User: The target is a DUF3219 domain-containing protein from Bacillaceae.

Target sequence: MSEQVIINGYTIETESLNERKAPETNQLILELQFKVKHEDYHEVTTLLYKNDFTVEVPTRGIKCNANISNYSTSVTNLYEKDSVGTFKLELIEK

Starting minibinder: NAAYLEMELTIRFPRDPRERVREMKELVRDALRKLRRIRERGSSPEVRAFIEANLEALRFIADLVFNNSPEVAGGSREEVEEMFRRFLQ

The predicted pose of the binder on its target:
């Protein structure tokens, strides 16, 4: 159903996952979007705060070390039973 | 007010820590201005929850940027704290 991205052992079920290469350095860039339930928010933000990741994408045979190159979050849909944040994360290979 | 409230908070991580901190300060300032406008239109439980969630998200972004930019002078941290303090008044 969705592709998984595993960051420092934490499994994220993504709504979208795209990969590309940085223009001049040829570093791998992973762009992922996912939702985080209210009860998981602290665990996810604690993970992201480290900003030093081992990243695996099993479906694509990817394993690399990465940092954040872009971070986006929004709170949409305040009336859903499971209050969620939408995270858009761009990771760049070290 | 509308049933859906939305605000997107986006920050880039350029290699230059001064640029990174500058962009974060602009994001915080702009976001707080928008939140103040939303608060002025009403204070329903939904609006209060939305504001609190975005304040938490903004504080996280600021902490993340400062944690990754240790060489930036502490004046910027004090400036950001003042922005939050003024909003909460």
């Amino acid at each position: 159903m969705s592709e998984q991205v595993i960051i420092n052992g934490y499994t994220i079920e993504t709504e979208s996952l795209n990969e590309r290469k940085a223009p001049e350095t040829n570093q791998l860039i992973l762009e992922l979007q996912f939702k985080v339930k209210h009860e998981d928010y602290h665990e996810v933000t604690t993970l992201l705060y480290k900003n030093d990741f081992t990243v695996e994408v099993p479906t694509r045979g990817i394993k690399c070390n990465a940092n954040i190159s872009n971070y986006s979050t929004s709170v949409t849909n305040l009336y859903e039973k499971d209050s969620v944040g939408t995270f858009k994360l761009e990771l760049i290979e070290k | 007010n509308a049933a859906y409230l939305e605000m997107e908070l986006t920050i880039r991580f350029p290699r230059d820590p001064r640029e990174r901190v500058r962009e974060m300060k602009e994001l915080v300032r702009d976001a707080l201005r928008k939140l103040r406008r939303i608060r002025e239109r009403g204070s329903s439980p939904e609006v209060r929850a939305f504001i609190e969630a975005n304040l938490e998200a903004l504080r996280f972004i600021a902490d993340l940027v400062f944690n990754n930019s240790p060489e930036v002078a502490g004046g910027s941290r004090e400036e950001v704290e003042e922005m939050f303090r003024r909003f909460l008044q």

All structures and binding outcomes here are computed predictions, not measurements.

Could you estimate whether the binder edits I61R+L64F strengthen, weaken or preserve binding?

Advisor: They weaken it greatly, by this prediction, so the starting design remains the running best. In the binder's second helix, Ile61 rests against target Tyr71 and Leu64 against target Tyr49. After the edits, no reliable binding arrangement emerges. A charge and a bulkier ring may fit poorly against these tyrosines, though neither edit can be blamed alone.

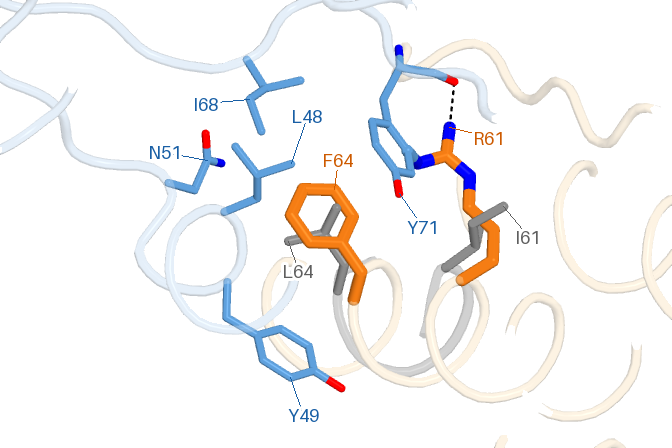
I61R+L64F near target Tyr49 and Tyr71, with old side chains gray, new ones orange and target residues blue. Dashes in these pictures mark polar contacts in a single prediction; the text counts only contacts that most of the models share.

User: True or false: relative to the running best, A3V+L64M would favor binding.

Advisor: False; it is predicted to disfavor binding strongly, and is dropped. Binder residue 64 trades target Tyr49 for Tyr71. New hydrogen bonds link the binder's Val3 backbone to target Asn77 and its Asn67 to target Tyr49. Flexible methionine may sit less snugly than leucine, but the contacts hardly explain so large a loss.

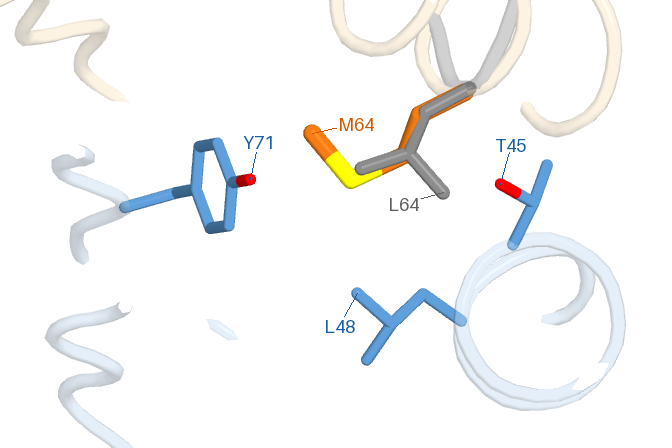
L64M, with the old binder overlaid on the new pose, near target Thr45, Leu48 and Tyr71.

User: Assuming the N54A+E56R variant were built, would it beat the running best?

Advisor: Most likely, yes: predicted binding improves, and both edits carry forward. In the second helix, Ala54 brushes target Val75, where Asn54 had no stable contact, and Arg56 lies against target Tyr41, which Glu56 only grazed. Binder Glu6 loses its packing with target Thr76. Alanine suits a helix and a nonpolar neighbor, while arginine can stack on an aromatic ring, so either could help.

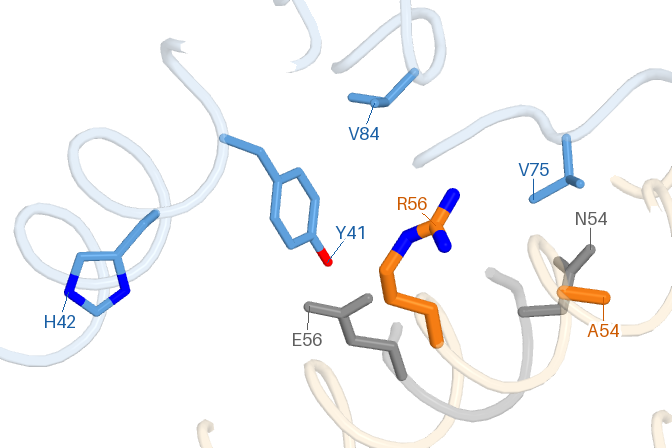
N54A+E56R with target Tyr41, His42, Val75 and Val84.

User: Tell me whether the I11L+E52R variant gains or loses affinity.

Advisor: Neither; predicted affinity is about the same, so the running best stands. In the first strand, Leu11 keeps the backbone hydrogen bond to target Tyr71 but lacks isoleucine's packing against it. Binder position 52 makes no lasting contact with either charge. The backbone pairing may matter more here than the exact aliphatic shape.

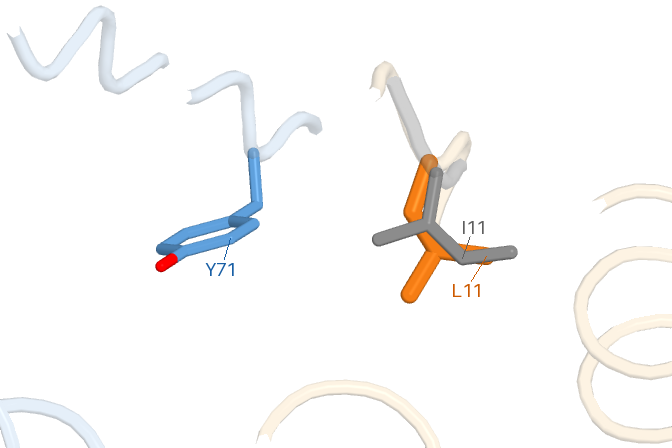
I11L beside target Tyr71.

User: What is your best estimate for E8Y+L9H: stronger, weaker or preserved binding?

Advisor: Much weaker, as modelled, and neither edit is kept. Binder Glu8 had a hydrogen bond to target Ser72 and a salt bridge to target Lys88; Tyr8 just leans on target Ser74. His9 still pairs with target Thr73, but binder residues 5, 9 and 13 each lose a backbone bond. Removing the charge and putting a polar ring in place of leucine may unsettle the strand.

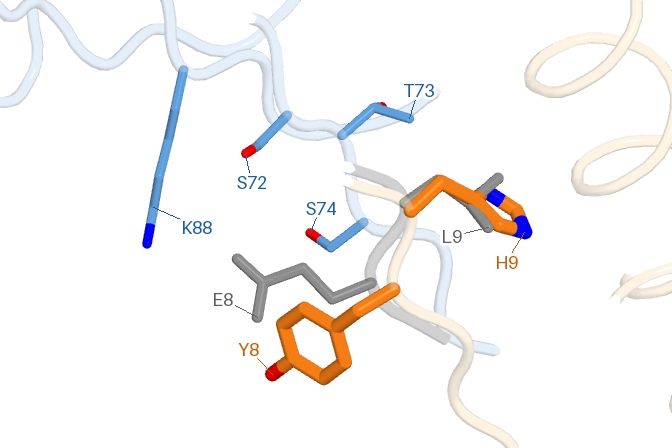
E8Y+L9H with target Ser72, Thr73, Ser74 and Lys88.

User: True or false: M7Y+I11F+A54Q would favor binding over the running best.

Advisor: False; computed binding is far worse, so the edits are discarded. Binder Met7 and Ile11 had paired through their backbones with target Val75 and Tyr71, and Ala54 sat lightly against that valine. The variant cannot be placed confidently on the target. All three side chains grow, which suggests crowding without showing where.

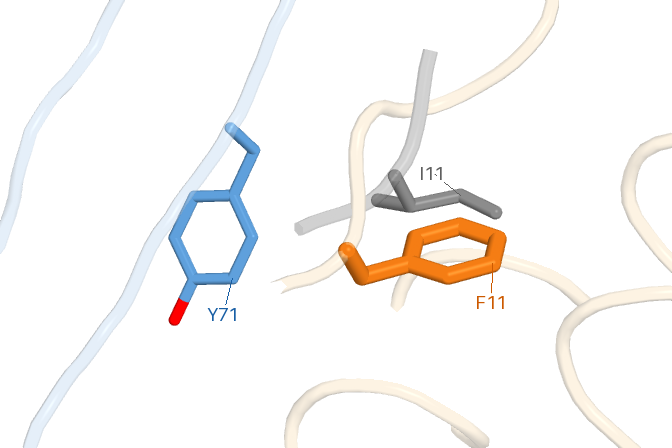
I11F beside target Tyr71.

User: If Y4H+E78R were built, would it bind better than the running best?

Advisor: Probably not; they are predicted to be even, and the running best stays. Tyr4, in the binder's opening loop, lay against target Thr76 and Leu78, whereas His4 has no steady partner. Binder Leu5 loses backbone bonds, and Arg56 loses its packing with target Tyr41. Binder position 78, in the third helix, stays out of contact. The contacts don't explain why these losses cost so little.

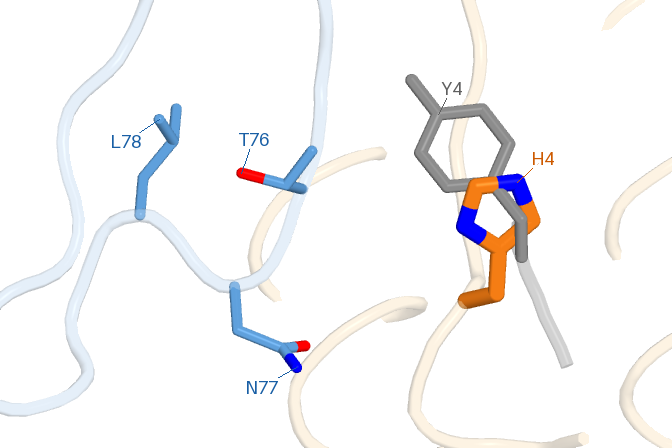
Y4H near target Thr76, Asn77 and Leu78.

User: Does the T10V+I11W variant gain or lose affinity?

Advisor: It loses a great deal of predicted affinity and is set aside. In the binder's strand, Thr10 had a hydrogen bond to target Ser72, and Ile11 nestled against target Tyr71. Now no dependable complex forms in the prediction. Valine lacks threonine's hydroxyl, and tryptophan is much larger than isoleucine, so either could disturb the strand pairing.

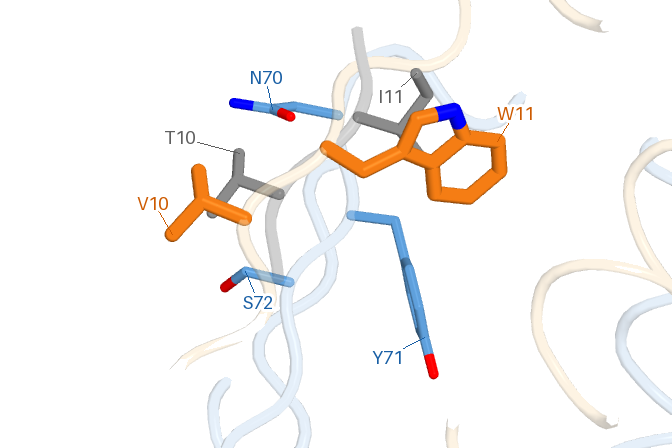
T10V+I11W with target Asn70, Tyr71 and Ser72.

User: By your estimate, does Y4H+N67K strengthen, weaken or preserve binding?

Advisor: It strengthens predicted binding and becomes the running best. Lys67, in the binder's second helix, settles against target Tyr49, which Asn67 scarcely reached. Binder His4 again gives up Tyr4's contacts, and some others go too, including binder Asp63 against target Tyr49. Since Y4H brought no gain with its previous partner, lysine's long chain along the ring is the likelier contributor, though it is not tested alone.

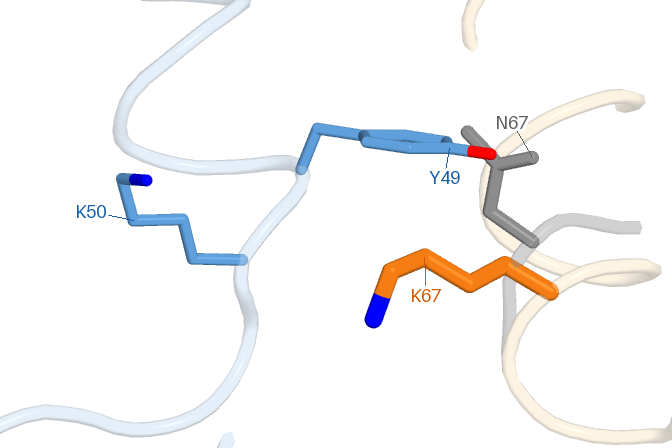
N67K near target Tyr49 and Lys50.

User: True or false: compared with the running best, F50Y+A54L+F60D would favor binding.

Advisor: False; modelled binding falls sharply, and none of these second-helix edits is retained. Binder Tyr50 adds target Asn77 to Phe50's contacts, and Leu54 meets target Val75 more fully than alanine. However, binder Phe60 had spanned target Thr45, Tyr49 and Tyr71, while Asp60 only skims Thr45. Replacing that ring with a short, charged group plausibly outweighs the added contacts.

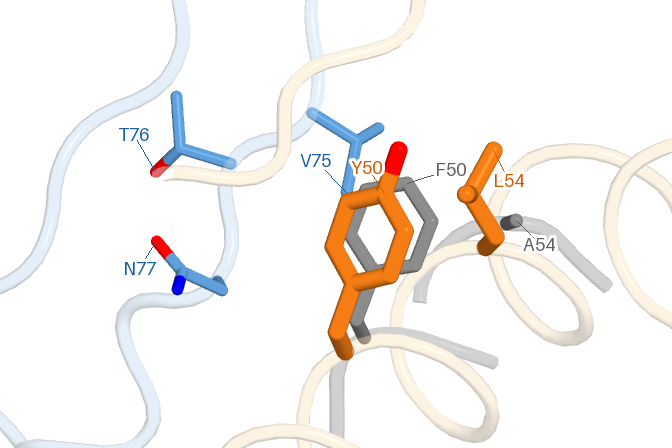
F50Y+A54L near target Val75, Thr76 and Asn77.

User: Supposing E6H+A53E+D63A were built, would it beat the running best?

Advisor: Most likely, yes: it is predicted to bind better, and all three edits carry forward. Glu53, in the binder's second helix, presses against target Val75 and Leu78, which Ala53 hardly reached. Glutamate's methylene groups may supply that nonpolar contact despite its charged tip. Binder His6 brushes target Ser74, Val75 and Thr76, where Glu6 brushed only Val75, and Ala63 grazes target Tyr49 as Asp63 did. Position 53 changes most clearly, but the credit cannot be divided.

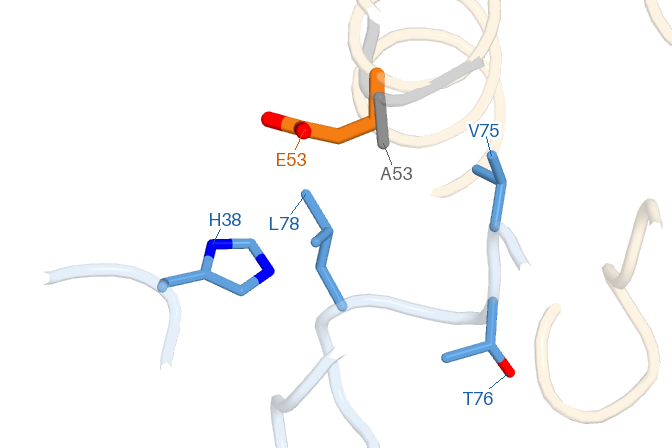
A53E with target His38, Val75, Thr76 and Leu78.

User: Tell me whether E26A+P45E gains or loses affinity for the target.

Advisor: Neither; computed affinity is essentially unchanged, so the running best holds. Glu45, early in the binder's second helix, rests on target Tyr79 more fully than proline did, and binder Ala49 also meets that ring. Position 26, in the binder's first helix, has no steady contact before or after. The extra packing apparently adds little.

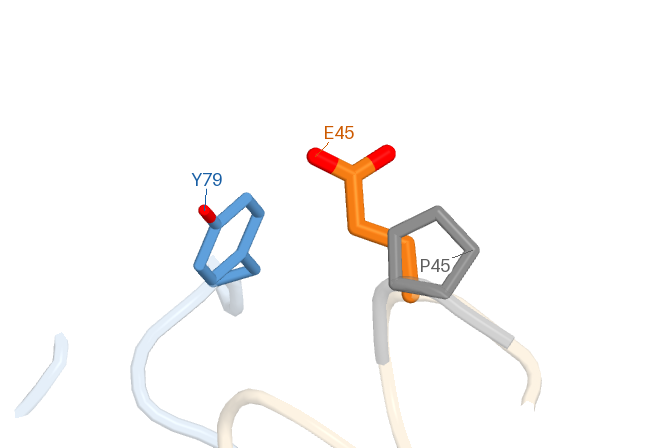
P45E beside target Tyr79.

User: Would you expect L5Q+F13V to strengthen, weaken or preserve binding?

Advisor: It weakens it, by this prediction, and is not kept. The edits sit in loops on either side of the binder's first strand. Leu5 had a backbone bond with target Asn77, whereas Gln5 merely grazes target Val75 and Thr76. Binder Glu53 also loses its packing with target Leu78. Val13 retains Phe13's contacts with target Ile68 and Ser69, though it may cover less surface. A looser loop or the smaller side chain could account for the loss.

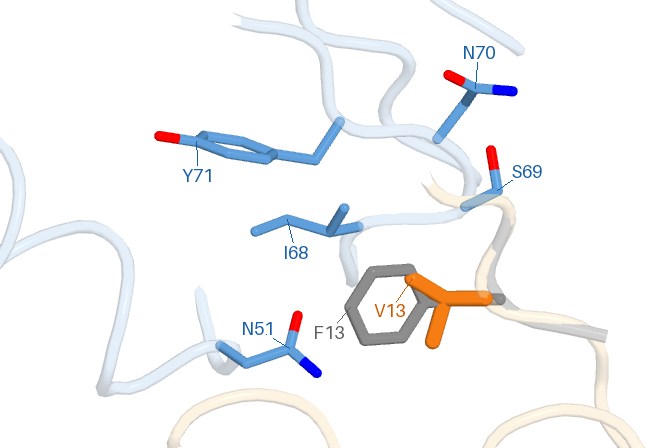
F13V near target Asn51, Ile68, Ser69 and Tyr71.

User: True or false: P45Y+F50T+N68Q would favor binding relative to the running best.

Advisor: False; it is expected to disfavor binding, so the running best is unchanged. Along the binder's second helix, Thr50 forms a hydrogen bond to target Asn77 but gives up Phe50's packing against target Val75 and Thr76. Tyr45 loses proline's faint contact with target Tyr79, while Gln68 keeps asparagine's bond to target Asn51. A polar bond may be a poor substitute for the ring's broad surface.

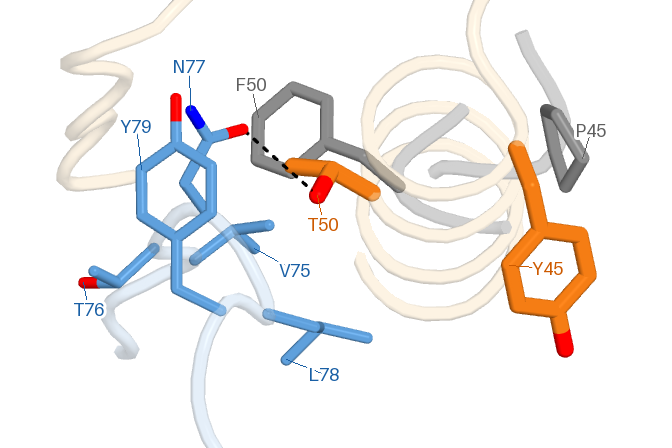
P45Y+F50T near target Val75, Thr76, Asn77 and Tyr79.

User: If the L9F+T10Y+E46R variant were made, would it outdo the running best?

Advisor: Probably not; its predicted binding falls far short, and it is dropped. Binder Tyr10 still lies against target Ser72 but lacks threonine's hydrogen bond. Phe9 keeps leucine's backbone bonds and adds packing with target Thr73, while Arg46, in the second helix, reaches target Asn77 as well as Tyr79. Binder Glu53 again slips off target Leu78. The missing bond or strain from adjacent rings in the strand may be responsible.

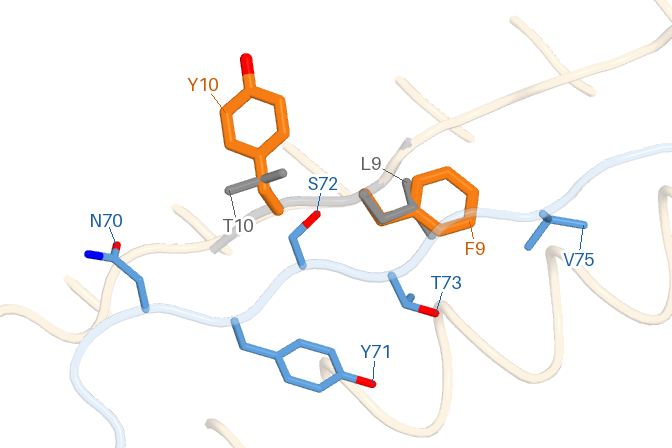
L9F+T10Y with target Tyr71, Ser72, Thr73 and Val75.

User: Does M7Q+L9K+E46Y gain or lose affinity?

Advisor: It loses affinity heavily, as modelled, and is discarded. Binder Gln7 and Lys9 still pair with target Val75 and Thr73, although residue 9 loses its backbone bond to target Ser72. Binder Tyr46 adds target Asn77 to glutamate's contact with Tyr79. These modest changes don't explain the size of the drop. Positions 7 and 9 share a face of the strand, which may need to stay nonpolar to pack within the binder.

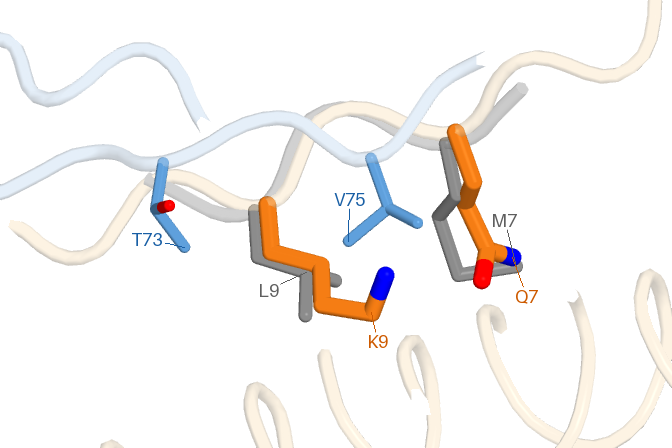
M7Q+L9K beside target Thr73 and Val75.

User: Which design is best overall, and what does this target want from a binder?

Advisor: The best carries Y4H+E6H+A53E+N54A+E56R+D63A+N67K and is predicted to bind far better than the start, with a confidently modelled interface.

Final sequence: NAAHLHMELTIRFPRDPRERVREMKELVRDALRKLRRIRERGSSPEVRAFIEEALRALRFIAALVFKNSPEVAGGSREEVEEMFRRFLQ

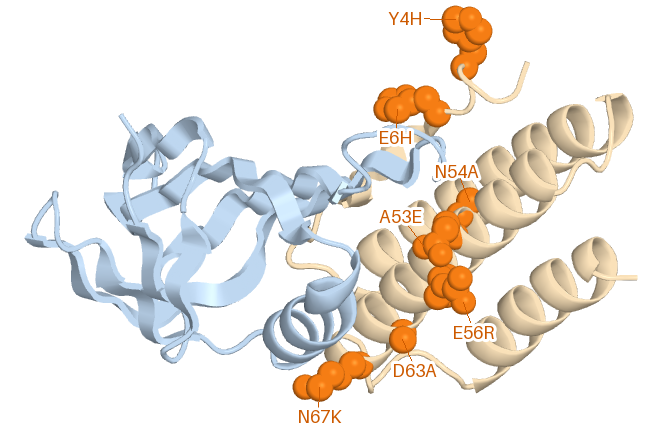
The whole final complex, with the target pale blue, the binder pale orange and side chains that differ from the start as orange spheres.

The predictions favor a binder whose residues 5, 7, 9, 11 and 13 pair through the backbone with target Asn77, Val75, Thr73, Tyr71 and Ser69. They favor nonpolar, nonaromatic side chains at 7, 9 and 11, Glu8 and Thr10 beside target Ser72, and keeping Leu5 and Phe13 at the ends.

On the binder's second helix, they favor hydrophobic Phe60, Ile61 and Leu64 over target Tyr49 and Tyr71, bordered by the long Lys67 on Tyr49 and an amide at 68 bonded to target Asn51. Toward the other end, binder Phe50, Glu53 and the small Ala54 suit the patch around target Val75 and Leu78.

They disfavor variants that put rings at binder positions 7 through 11, polar groups at 7 and 9, charges at 60 or 61, or substitutes for Phe50 or Leu64. Because edits always come in combination, each single-position preference remains an inference.